User: The target is the DUF6881 domain-containing protein from Aeromicrobium choanae.

Target sequence: MRHLQVRWSHGSTDHQVMLYSEIDNDGYEIRKVDEYANGRLDLAGEGIETGSTGLGTERIPPMEEINVDPQSRAAPLDPVEFEQIWDRAKAWFDLP

Starting nanobody, numbered sequentially: EVQLVESGGGLVQAGGSLRLSCVASGITFRYSRMAWYRQPPGNERDWVATISSGSPEYADSVKGRFTVSRDNAKNTLYLQMNSLEPEDTATYYCWDQRNWIWGQGTLVTVSS

The predicted pose of the binder on its target:
């Protein structure tokens, strides 16, 4: 199990600025939180999908492939930090 | 599996127009966040435009000249490029954010 965060640098007020992913040992995304410039969160995983957010269906590439794009910056994410982000996203939607 | 295939690139004179297509398979296109990127020769890949459930977004260098659109019935993403300039010369890639999948690219060459 690994966790990944990705930051984008482009400038619309309703654009996605961050992505947070939990990836299983086979390389598939099993939980995701999308964060937008206005502070809105969307989530996918554990049978939940909000907004236009959904889990990928292909293996997630290594960070170095993601980072070929200079407008994205992928980095490892601490599992505890991911859980905090996941819990914040659930709270945004008043989910248990 | 997800596949993205670009087409429509070619040689065009400055001031001309081209329309690129990207046909997607293996995704639910209606819900996807899709983008166009371009890679000028010898340079890094640059973001061009993004389309999702909201309004399309454009890089400043292409605003007013390029229009991204999609046809969900055909699983096809389009990039209409008008008023082309030599600095628009690049390989253009479509991109599916959910799956981090890139197409193979289509070359656009703008001559002066």

Reply: All structures and binding effects here are inferred by computation, not observed.

User: Binder N99 hydrogen-bonds to target T57 and the backbone of T57 and E58. Would N99H leave binding unaffected?

Reply: No, predicted binding drops, and no reliable complex emerges. Histidine's ring may fit poorly against that backbone.

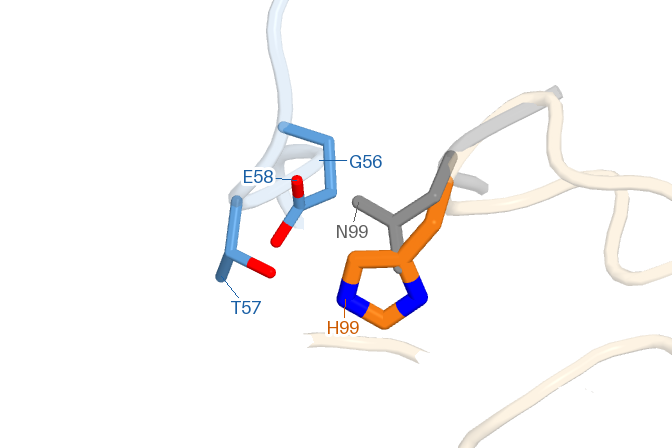
N99H on the earlier pose near target G56, T57 and E58, with the old side chain gray, the new orange and the target blue. Throughout, dashed lines are the polar contacts of just the one model drawn; the text follows the consensus of the predictions, so the two can differ.

User: I'm planning Q97T, replacing a glutamine that rests on target W8 and hydrogen-bonds to Q16. What happens?

Reply: Predicted binding decreases, and the binder's placement becomes uncertain. Threonine is probably too short to reach polar partners.

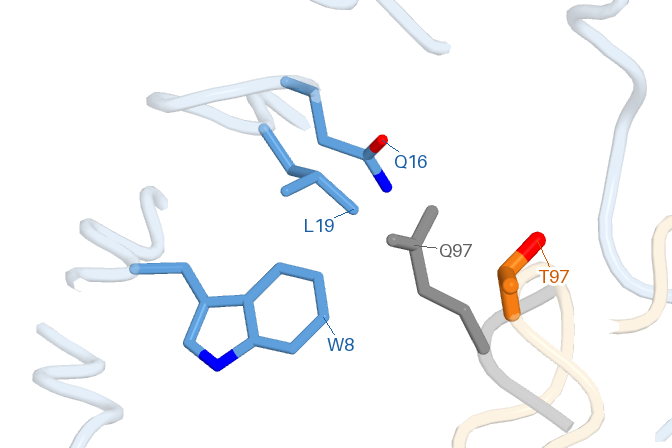
Q97T near target W8, Q16 and L19.

User: Binder R33 grazes target Q16 and Y36, while R98 bonds to target S52's backbone and lies against G54. What is the impact of R33K/R98E/N99H?

Reply: Negative, most likely, with no dependable docking. N99H already scores a predicted loss alone, so this says little about the other two.

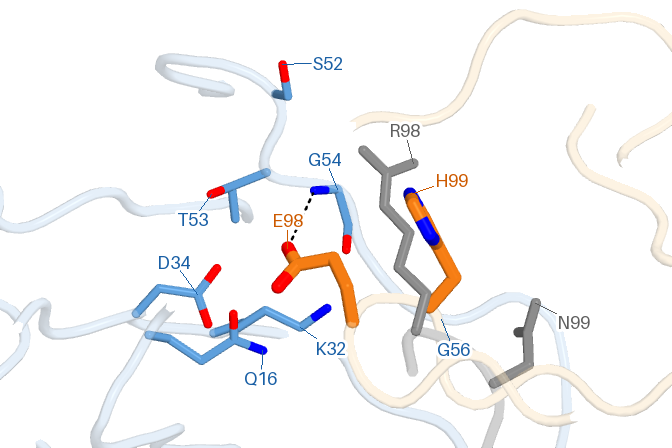
R98E and N99H near target K32, S52, G54 and G56.

User: Binder E57 hydrogen-bonds to target S12 near like-charged D14, and W100 covers target V6, W8, I60, P61 and I66. Is E57Q/R98T/W100M an improvement or a regression?

Reply: A predicted regression, without a settled pose. Methionine may underfill the hydrophobic patch, though no mutation is isolated.

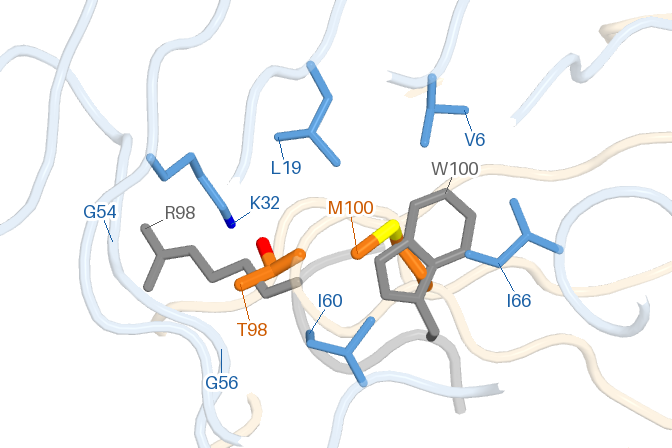
W100M and R98T near target V6, L19, K32 and I60.

User: Binder Y31 brushes target S52, and the binder's own S52 has no steady partner. What is the net effect of Y31K/S52D?

Reply: A large predicted gain, making this the working design. K31 forms a backbone hydrogen bond with target S52, and D52 rests against the same residue. Binder R33 and Y37 newly engage target W8, while Q97 shifts to target L19 and K32. The pair may seat the whole binder better, but the credit can't be split.

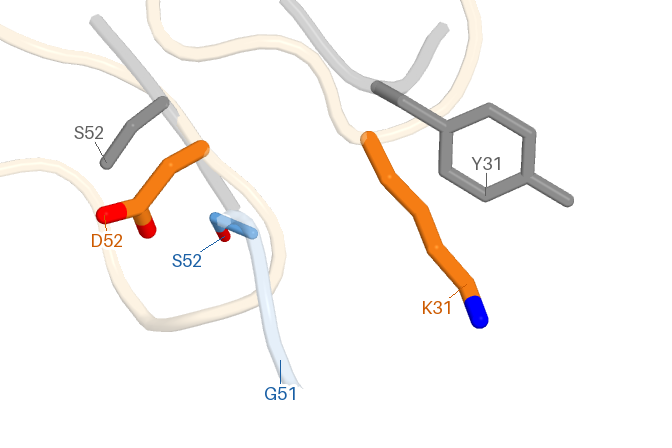
Y31K and S52D near target G51 and S52.

User: I only have budget for improvements. Binder S53 and R98 both hydrogen-bond to target S52. Does S53D/R98G qualify?

Reply: It doesn't; predicted binding goes down. D53 touches target S52 without those bonds, and G98 only skims target K32 and G56. Loosening the hold on this loop is a plausible cause.

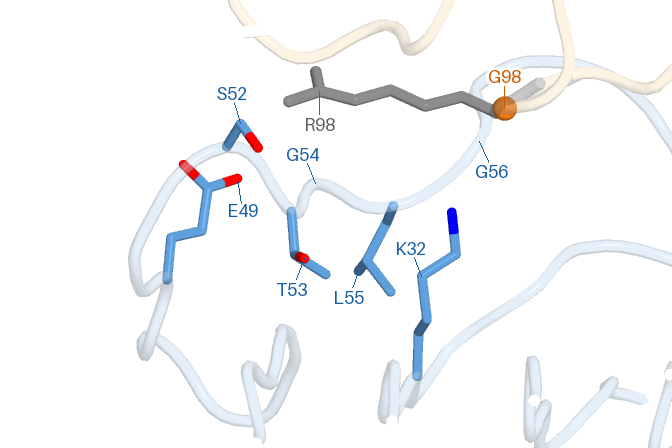
R98G near target K32, S52, G54 and G56.

User: Binder R33 now lies on target W8, salt-bridges D34 and hydrogen-bonds to Y36. Binder T50 grazes target W8 and H10, and S53 bonds to target S52. Would R33I/T50V/S53R leave binding unchanged?

Reply: No, it is expected to drop. V50 meets target H15, R53 bonds to target G51 and S52, and I33 touches target S52. These may not repay the lost salt bridge.

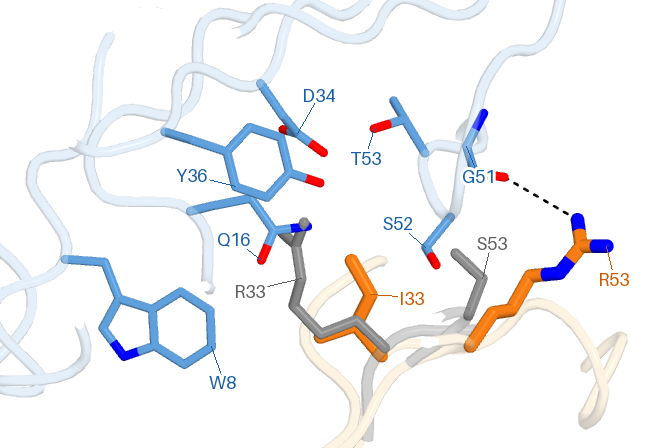
R33I and S53R near target W8, D34, Y36 and S52.

User: Next I'm planning R98S/N99H/W100K. Binder R98 and N99 hold the target's S52–E58 loop, and W100 covers its V6, L19, I60, P61 and I66. What happens?

Reply: Predicted binding falls sharply, leaving no credible complex. Putting a charge on a hydrophobic patch probably compounds the changes along the loop.

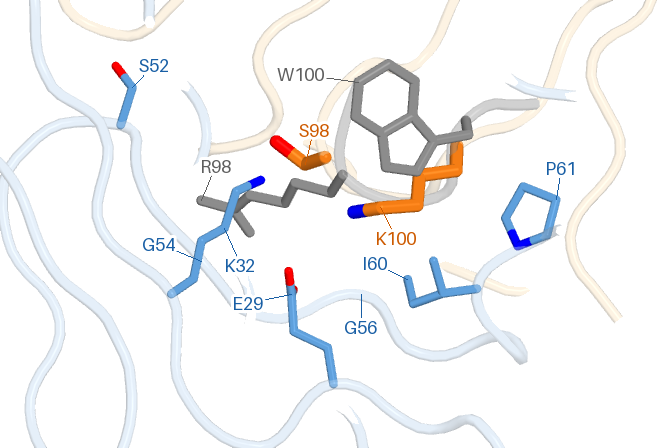
W100K and R98S on the earlier pose near target K32, G54, I60 and P61.

User: How would you describe the impact of R33V alone, at the arginine contacting target W8, D34 and Y36?

Reply: Negative, most likely. Valine still touches target W8 but loses both polar interactions, suggesting that hydrophobic contact isn't enough here.

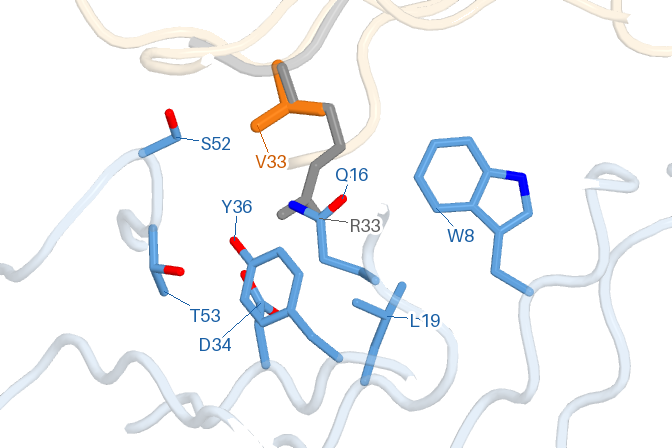
R33V near target W8, D34 and Y36.

User: Binder S53 bonds to target S52, N99 to the backbone of target T57 and E58, and I101 leans on that E58. Is S53G/N99D/I101T an improvement or a regression?

Reply: A regression in the predictions. D99 keeps asparagine's contacts, but G53 nearly lets go and T101 disengages. Binder D46 and W47 also lose bonds to target Q71, so the cost may lie outside position 99.

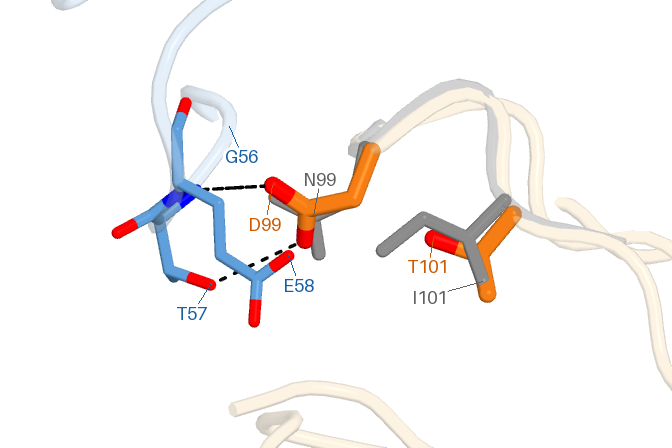
N99D and I101T near target G56, T57 and E58.

User: Binder Q97 touches target L19 and hydrogen-bonds to K32, while I101 meets target E58. What is the net effect of Q97V/I101H?

Reply: A large predicted loss. V97 only grazes target W8, and H101 target P61. The binder shifts and its R33 loses the salt bridge, so the damage seems to spread beyond the mutated sites.

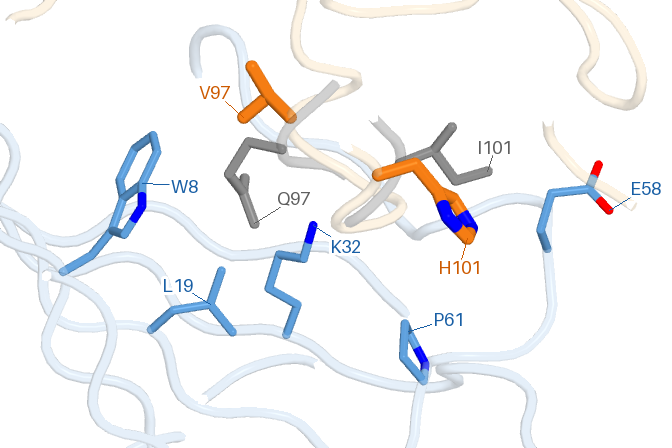
Q97V and I101H near target W8, K32, E58 and P61.

User: Does Q97L, replacing only that link to target L19 and K32, earn a place in my budget?

Reply: It doesn't; predicted binding goes far down. Leucine settles on target W8, which binder R33 leaves, and cannot hydrogen-bond to target K32. Together with threonine and valine, this suggests the site needs a long polar side chain.

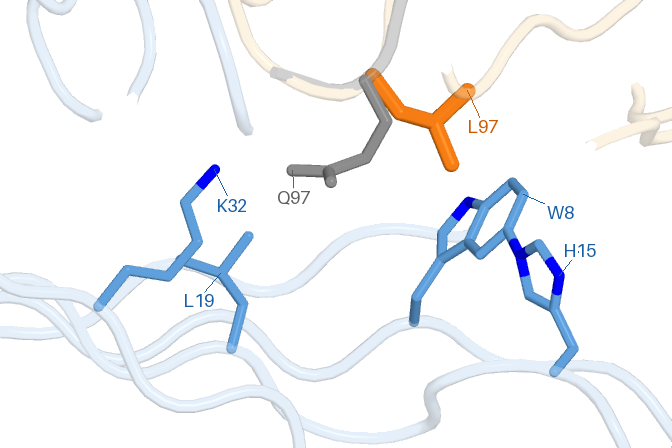
Q97L near target W8, L19 and K32.

User: Binder G54 is only just in touch with target S52, and Y58 has no steady contact. Would G54K/Y58A leave binding unaffected?

Reply: No, predicted binding drops. Neither new residue engages the target, yet binder R33 and Y37 lose target W8. Local contacts don't explain this, though altered CDR2 shape might.

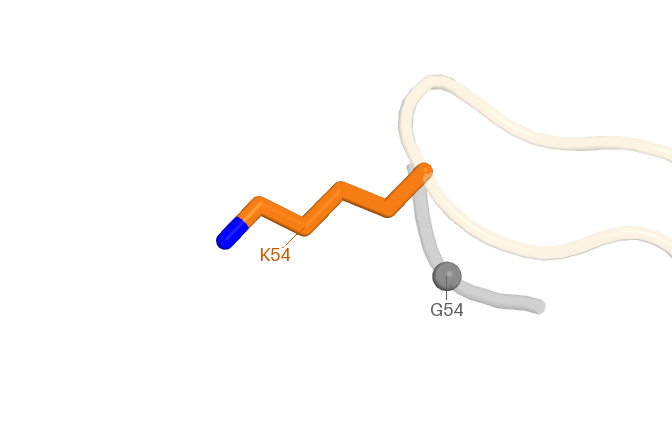
G54K, with the earlier binder laid onto the new pose and no target residue close enough to draw.

User: I'm planning R98D, replacing the arginine against target S52 and G54. What happens to binding?

Reply: It is predicted to decrease. D98 gains a salt bridge to target K32, but binder R33 ends up near that same positive charge and leaves target W8. Binder Y37 loses its bonds to target W8 and D69. The new pair apparently costs more than it brings.

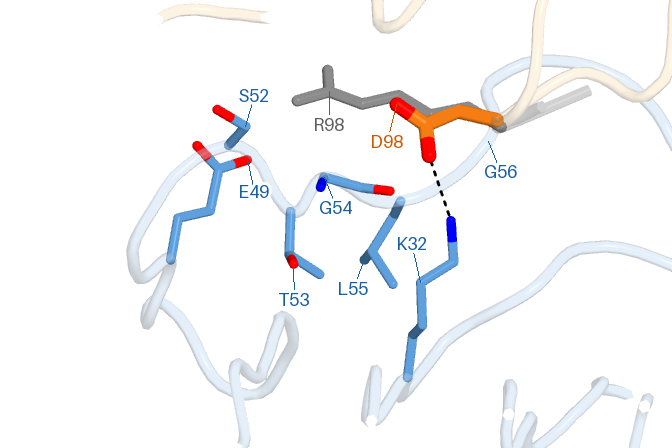
R98D near target K32, S52 and G54.

User: Binder T50 skims target W8 and H10, S53 bonds to target S52, and E57 bonds to target H10 and touches H15. What is the impact of T50V/S53G/E57Y?

Reply: Positive, most likely, and it becomes the working design. V50 packs against target W8, G53 keeps the backbone bond, and Y57 lies against both target histidines. Better packing could explain it, but T50V and S53G also appear in losing variants, so neither is a clear gain alone.

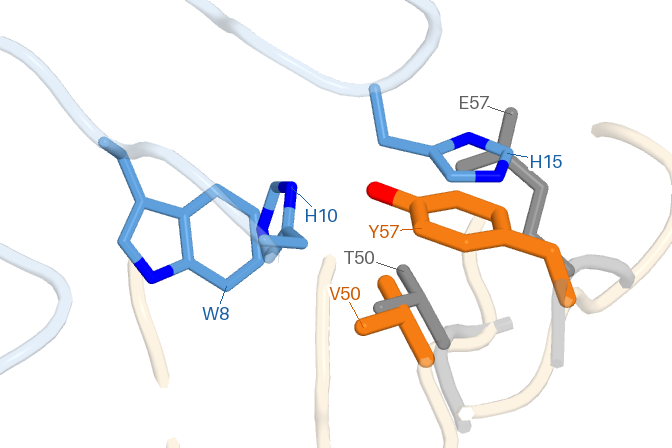
E57Y and T50V near target W8, H10 and H15.

User: Binder S32 makes no lasting contact. Is S32Y an improvement or a regression?

Reply: A predicted improvement, and it is carried forward. Tyrosine hydrogen-bonds to target E49 and lies across T53 and G54, while binder K31 gains a salt bridge to that E49. The ring probably spans a gap serine cannot, outweighing binder R98's lost bond to target S52.

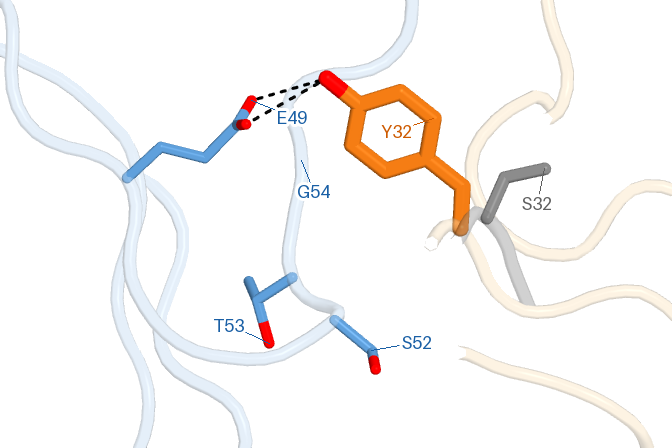
S32Y near target E49, T53 and G54.

User: Binder Y57 hydrogen-bonds to target H10 and rests on H10 and H15. What is the net effect of Y57Q?

Reply: Essentially none is predicted, so the working design keeps tyrosine. Glutamine retains the bond to target H10 without the packing, suggesting the ring is dispensable.

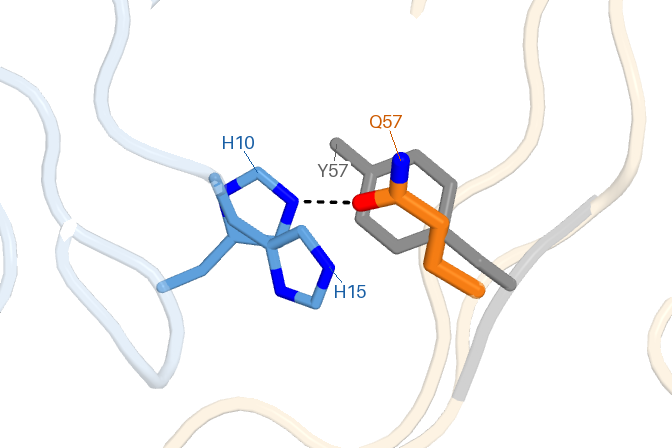
Y57Q near target H10 and H15.

User: Which design comes out best, and what does this target want?

Reply: The best carries Y31K/S32Y/T50V/S52D/S53G/E57Y, with a confidently modelled interface and far better predicted binding than the start.

Final sequence: EVQLVESGGGLVQAGGSLRLSCVASGITFRKYRMAWYRQPPGNERDWVAVIDGGSPYYADSVKGRFTVSRDNAKNTLYLQMNSLEPEDTATYYCWDQRNWIWGQGTLVTVSS

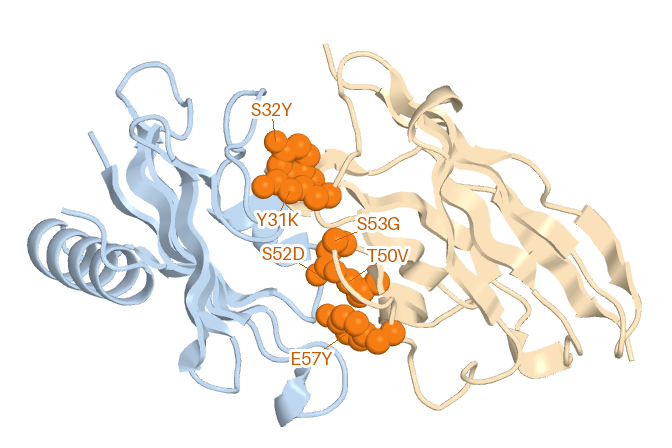
The final complex, with the target pale blue, the binder pale orange and the changed side chains as orange spheres.

The predictions favor a binder that grips the target's E49–E58 stretch while covering the surface around its W8. In CDR1, that means lysine at 31 and tyrosine at 32 for target E49, and arginine at 33 for target W8, D34 and Y36. In CDR2, D52 and G53 sit against target S52 and V50 against target W8, though none is tested alone. Position 57 takes tyrosine or glutamine, either bonding to target H10.

In CDR3, they favor glutamine at 97 for target K32, arginine at 98 and compact asparagine at 99 along the target loop, and I101 against target E58. W100 suits the hydrophobic patch, although its replacements come only in combinations. Framework Y37 and W47 extend the interface to target D69 and Q71.

The predictions argue against short or hydrophobic replacements at 33 and 97, aspartate at 98, histidine at 99, and any new contact that displaces the network around target W8.